# Designing a minibinder for the copper chaperone PCu(A)C

Target, PCu(A)C from Sphingomonadales: MKRLVPIMAALLALQACNAQPTPVTAASPSVRLPAVPGRPAAGYFELDADPGQGALTSVSAPQAHRVEMHETMSAGNMTSMRPLDRVAVPAGQRLVFAPGGRHLMLYDLNPAIRPGGEVTLVLHFEHGPPVTLSARVESAGGPE

Starting binder: DDSSNIIIIKVIFEDKNGKRIPHYMKVEEDNIGLLENMIDEVEVEEGLRAIYIYILKKVKEEQ

Backbone model:
Amino acid sequence: MKRLVPIMAALLALQACNAQPTPVTAASPSVRLPAVPGRPAAGYFELDADPGQGALTSVSAPQAHRVEMHETMSAGNMTSMRPLDRVAVPAGQRLVFAPGGRHLMLYDLNPAIRPGGEVTLVLHFEHGPPVTLSARVESAGGPE
Amino acid sequence: DDSSNIIIIKVIFEDKNGKRIPHYMKVEEDNIGLLENMIDEVEVEEGLRAIYIYILKKVKEEQ
């Protein structure tokens, strides 16, 4: 069963402190191209994954030579990163790869790929068949 | 011994208007290759370009 994040707080323009709503489009898979040619691209997605498939163990993309999973952590003005070799799927929750958190790095992406194009993401789990997503390609910095 | 050290790095990024934006990063010495990935992610995610990298200090990781 696929669910989009509901839009719950759009009624008033007055924002509560720290209670900002999630953007309407948060669920769409995307790949952001590097500003500098030859650098890796970044990939993002959200998925209602089946916990019975176990953890996500890898991602591949036919348009890229190698895909790695990473997690960025920030505390104050200090950033760190760690590689991920598996990502557990919590029961009843979405698997989330989003800017500032978990993300994909796509190395040696086909240089013919341009903003507005597509990249296929193939998600491999411990059990069961892979899940295929079609990610839209965006320029560095994401949508304006 | 085999203790990991933490490298503290300051990276100056530049946006398309020439504004300079510092980011502070930490990485385990044994994993210094991740610094390039961290820089690449900031460039892609924020539309910035790294122009300077400063190694500020090396700190022994607390166990």

All structures and outcomes here come from a prediction model and may not match real binding.

## 1. Y24N + M25D + V44L + E45W

On the binder's second strand, Tyr24 packs on target Asn77 and Met78, while Met25 only grazes the target. In its helix, Val44 nestles against target Arg32, Leu33, Pro34 and Ala42, and Glu45 hydrogen-bonds to target Arg32 and Gly100. Think of this set as a predicted downgrade. No reliable pose emerges, and no single substitution can be blamed.

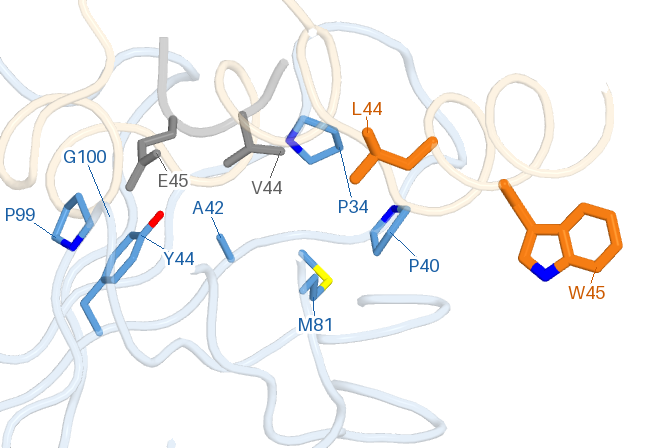
V44L + E45W overlaid on the baseline pose near target Pro34, Ala42 and Pro99, with old side chains gray, new ones orange and target residues blue. Dashes in these pictures mark polar contacts in a single prediction; the text goes by what most predictions agree on, which may be fewer bonds.

## 2. K26L + G47N

Binder Lys26 lies against target Met78 and Ser80 and pairs backbones with Thr79; loop residue Gly47 skims target Ala140 and Gly141. One would expect weaker binding than the baseline. The pose is uncertain, perhaps because that loop needs glycine's flexibility.

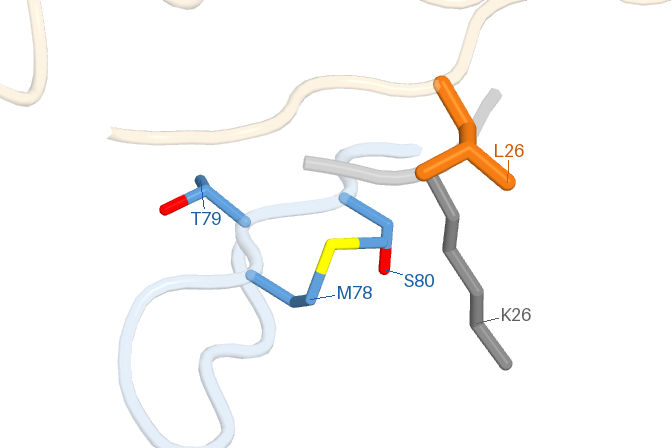
K26L beside target Met78, Thr79 and Ser80.

## 3. Y24L + K26R + E43D + V44K

Binder Tyr24 and Lys26 flank target Met78, Glu43 forms a salt bridge with target Arg39, and Val44 sits by target Pro34. In predicted binding, this candidate is inferior to the baseline. The model cannot place it confidently; putting a charge in valine's largely nonpolar site is one plausible cost.

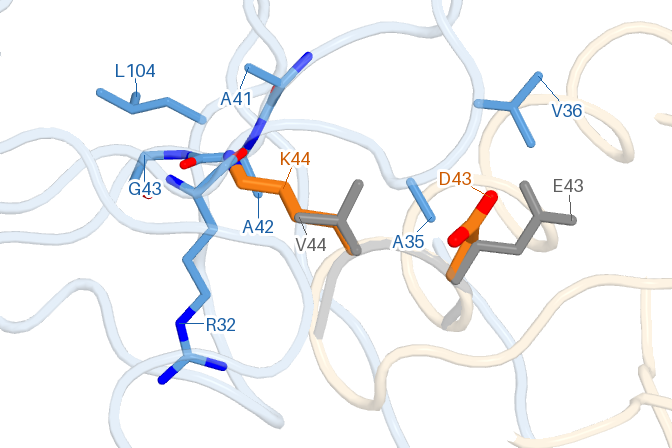
V44K + E43D overlaid near target Arg32, Val36 and Ala42.

## 4. S3I + Y24K + N31K + V44I

Binder loop residues Ser3 and Asn31 make no steady contact, whereas Tyr24 rests on target Met78 and Val44 on target Pro34. The predicted effect is unfavorable. With no dependable pose, contacts cannot explain why.

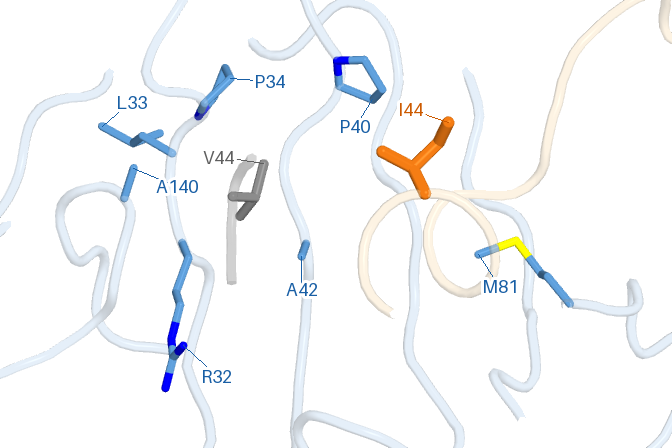
V44I overlaid near target Arg32, Pro34 and Ala42.

## 5. M25R + M38T + E41D + E43D

Binder Met25 is marginal, but Met38 covers target Thr79 through Met81, Glu41 hydrogen-bonds to target Thr72 and His103, and Glu43 pairs with target Arg39. The computed result is a loss for complex formation. Docking is uncertain, possibly because three shorter, less helix-friendly residues weaken the contact helix.

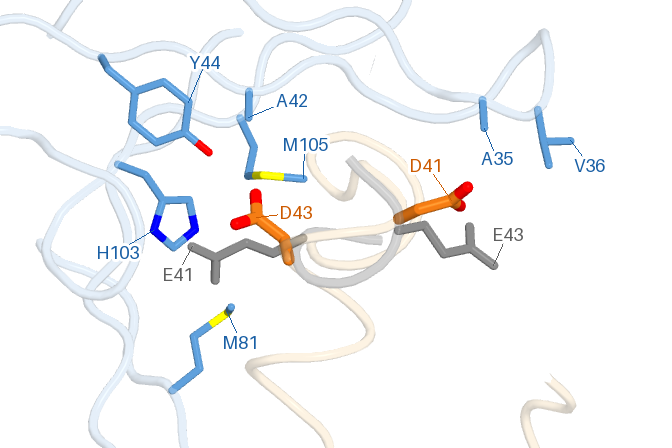
E43D + E41D overlaid near target Val36, Met81 and His103.

## 6. I8P + E43K + E45K + E46N

Ile8, on the binder's first strand, touches target Met78. Binder Glu43 and Glu45 meet target Arg39 and Arg32 respectively, and Glu46 brushes target Gly141. Predicted binding decreases. No convincing pose forms: proline may break the strand, and the lysines may repel the arginines.

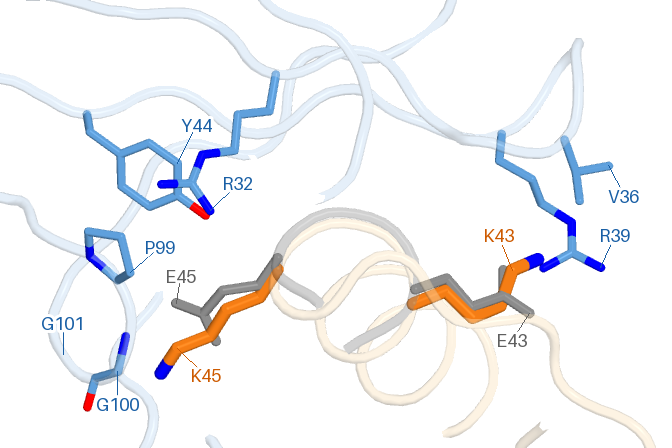
E45K + E43K overlaid near target Arg32, Arg39 and Pro99.

## 7. M25A + D40K

Binder Met25 lightly contacts target Met78 and Thr79, while helix residue Asp40 bridges to target Arg39 and packs on Pro40. Count this pair as an expected downgrade. The pose is unresolved, and reversing the charge beside that arginine is the likelier cause.

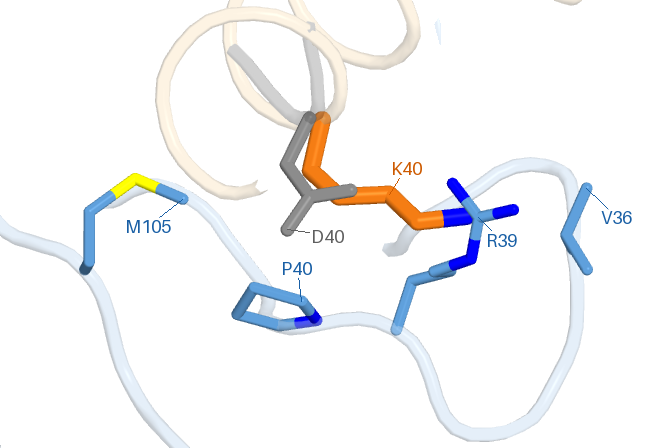
D40K overlaid near target Arg39 and Pro40.

## 8. Y24N + N37F + D40L + E45R

Binder Asn37, in the helix, touches target His70 and hydrogen-bonds to Tyr107. Binder Tyr24, Asp40 and Glu45 meet target Met78, Arg39 and Arg32 respectively. One would expect a looser grip on the target. No trustworthy pose appears, perhaps because several polar pairings go at once.

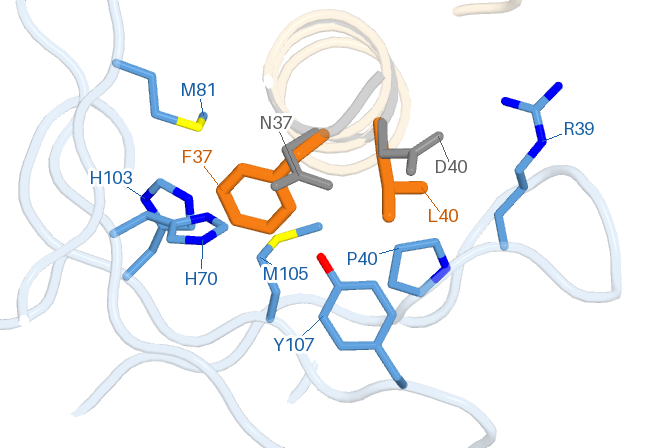
N37F + D40L overlaid near target Arg39, His70 and Tyr107.

## 9. Y24Q + K26G

Binder Tyr24 and Lys26 both pack on target Met78 and hydrogen-bond backbone to backbone with Thr79. The candidate is predicted to bind less well than the baseline. Its placement is doubtful; glycine removes side-chain packing and may loosen the strand.

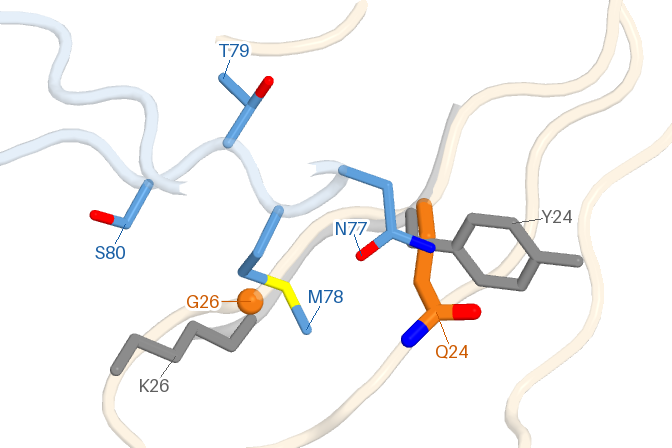
K26G + Y24Q beside target Asn77, Met78, Thr79 and Ser80.

## 10. L34F

Leu34, early in the binder's helix, packs on target Met81. The model's call is unfavorable. This substitution alone leaves the pose uncertain, suggesting that a rigid ring fits poorly here.

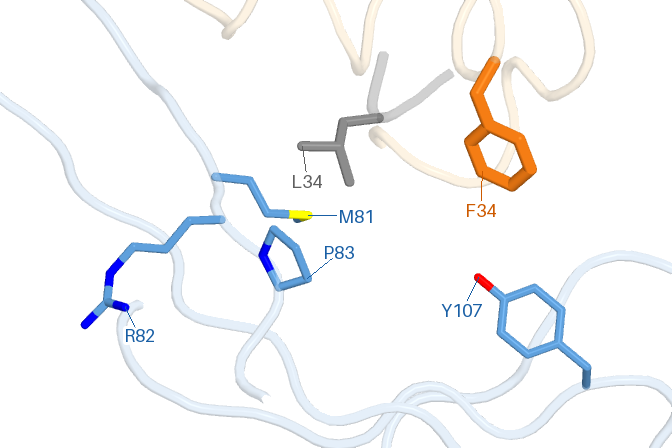
L34F overlaid near target Met81 and Pro83.

## 11. Y24K + R49L

Binder Tyr24 touches target Asn77 and Met78, while Arg49, on the third strand, has no steady partner. The prediction is a gain, and this becomes the baseline.

Binder Lys24 loses target Asn77 but keeps the Met78 packing and Thr79 backbone bond, so the ring seems dispensable. Binder Leu49 just reaches target Val36. Removing a positive charge near the target's arginine-bearing loop might help, but neither substitution is isolated. Y24K also appeared in candidate 4, so its companions evidently matter.

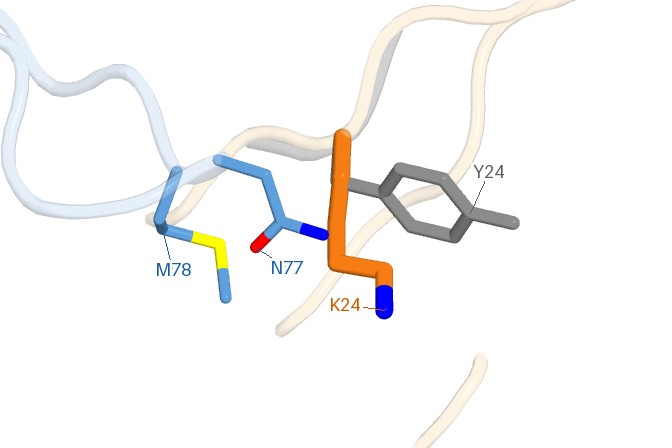
Y24K beside target Asn77 and Met78.

## 12. E43R

Binder Glu43 forms a salt bridge with target Arg39. Predicted binding drops sharply. No credible pose remains, probably because an attraction becomes a repulsion between two arginines.

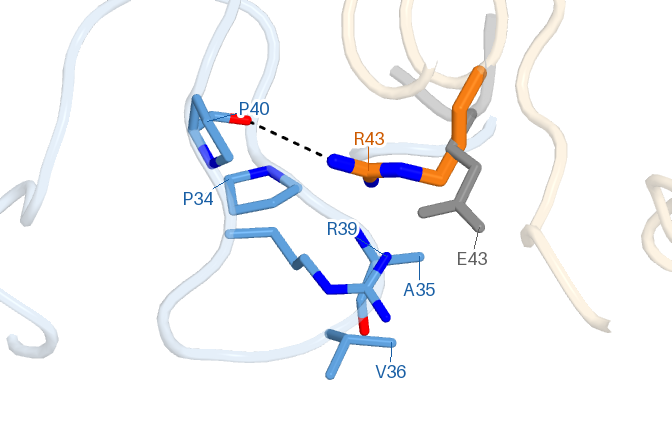
E43R near target Val36, Arg39 and Pro40.

## 13. E41I

Binder Glu41 hydrogen-bonds to target Thr72 and His103 and packs on Met81 and His103. Think of E41I as a large predicted upgrade, and it is carried forward.

Binder Ile41 gives up both hydrogen bonds, keeps the packing and adds target Met105. This methionine-lined patch probably prefers a hydrophobic group, since burying a carboxylate can cost more in lost hydration than its hydrogen bonds repay.

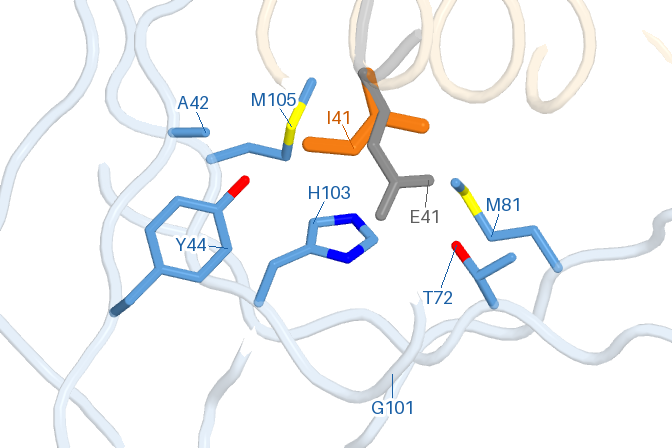
E41I among target Thr72, Met81, His103 and Met105.

## 14. I9F + M25F + E43Q + V44I

Binder Ile9 has no steady contact, Met25 grazes target Met78 and Thr79, Glu43 bridges to target Arg39, and Val44 packs on target Arg32, Pro34 and Ala42. One would expect tighter binding, and this set enters the baseline.

Binder Phe9 stays off the interface, Phe25 packs on target Thr79, and Ile44 adds target Ala41. Binder Gln43 loses the salt bridge, but binder Glu36 now pairs with target Arg39. Binder Leu34 and Asn37 pick up target Met81 and Met105 respectively, while binder Lys26 loses target Ser80 and binder Glu45 loses its bond to target Arg32.

Fuller nonpolar packing may explain the gain, though the credit is shared, and V44I was also in candidate 4. Position 43 apparently can do without its negative charge.

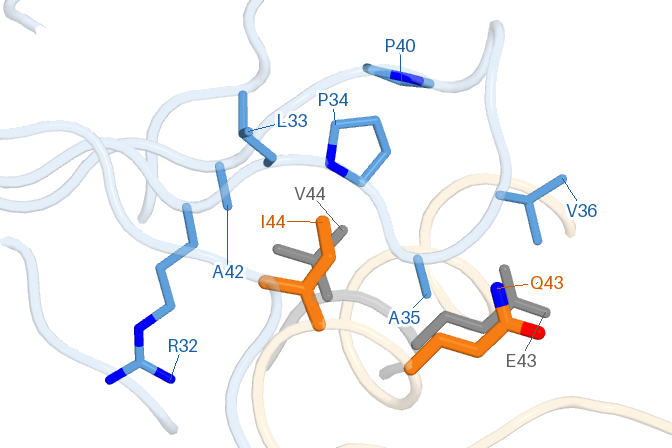
V44I + E43Q near target Arg32, Pro34, Val36 and Ala42.

## 15. M38L

Binder Met38 rests on target Ser80 and Met81. Leucine is predicted to be on par for binding, so the baseline keeps methionine. Binder Leu38 adds target Thr79 and binder Asn37 reaches target Met81, but binder Ile41 loses target Met105. These shifts may simply cancel.

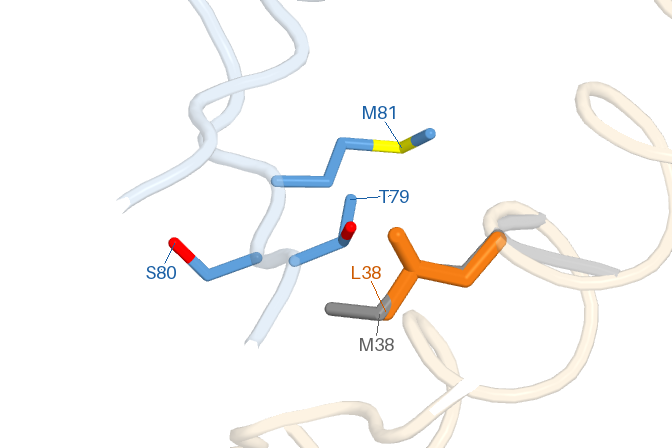
M38L beside target Thr79, Ser80 and Met81.

## 16. E46V

Glu46, at the end of the binder's helix, has no steady contact. The computed verdict is unfavorable, and the baseline stands. Binder Val46 makes no steady contact either, while binder His23 and Lys24 gain hydrogen bonds to target Thr79 and Asn77 respectively. Contacts do not explain the loss; valine may suit the helix poorly.

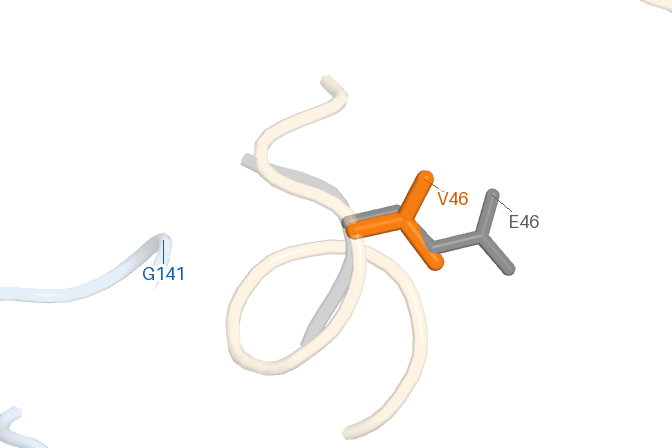
E46V near target Gly141.

## What this target wants

Candidate 14 is the overall best, predicted to bind far better than the start and with a confident interface. It carries I9F + Y24K + M25F + E41I + E43Q + V44I + R49L.

Final binder: DDSSNIIIFKVIFEDKNGKRIPHKFKVEEDNIGLLENMIDIVQIEEGLLAIYIYILKKVKEEQ

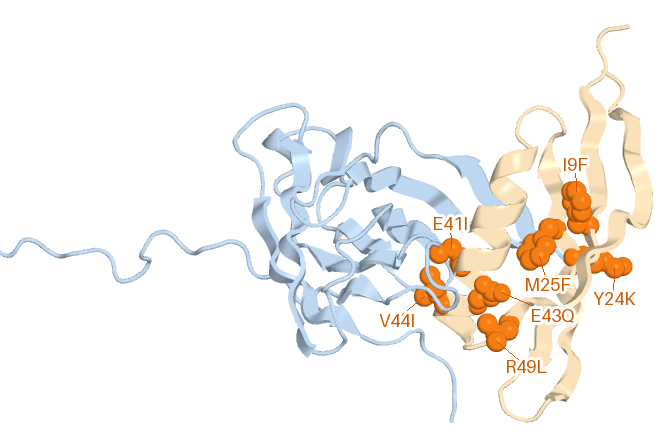
The final complex, with the target pale blue, the binder pale orange and side chains that differ from the start as orange spheres.

The predictions favor a helix with aliphatic side chains facing the target. The clearest case is binder Ile41 against target Met81, His103 and Met105. Binder Leu34 and either methionine or leucine at 38 also cover target Met81, while binder Ile44 fits by target Pro34, Ala41 and Ala42.

Alongside, binder Lys24 and Lys26 pair backbones with target Thr79 and join binder Ile8 around target Met78, with binder Phe25 resting on target Thr79. The polar anchors are binder Glu36 and Asp40 to target Arg39, binder Asn37 to target Tyr107, and binder Glu45 to target Tyr44 and Gly100.

The predictions argue against positive charge facing target Arg39, especially arginine at binder position 43, and against phenylalanine at 34 or valine at 46. Proline or glycine in the binder's contacting strands also looks risky, though both were tried only alongside other substitutions.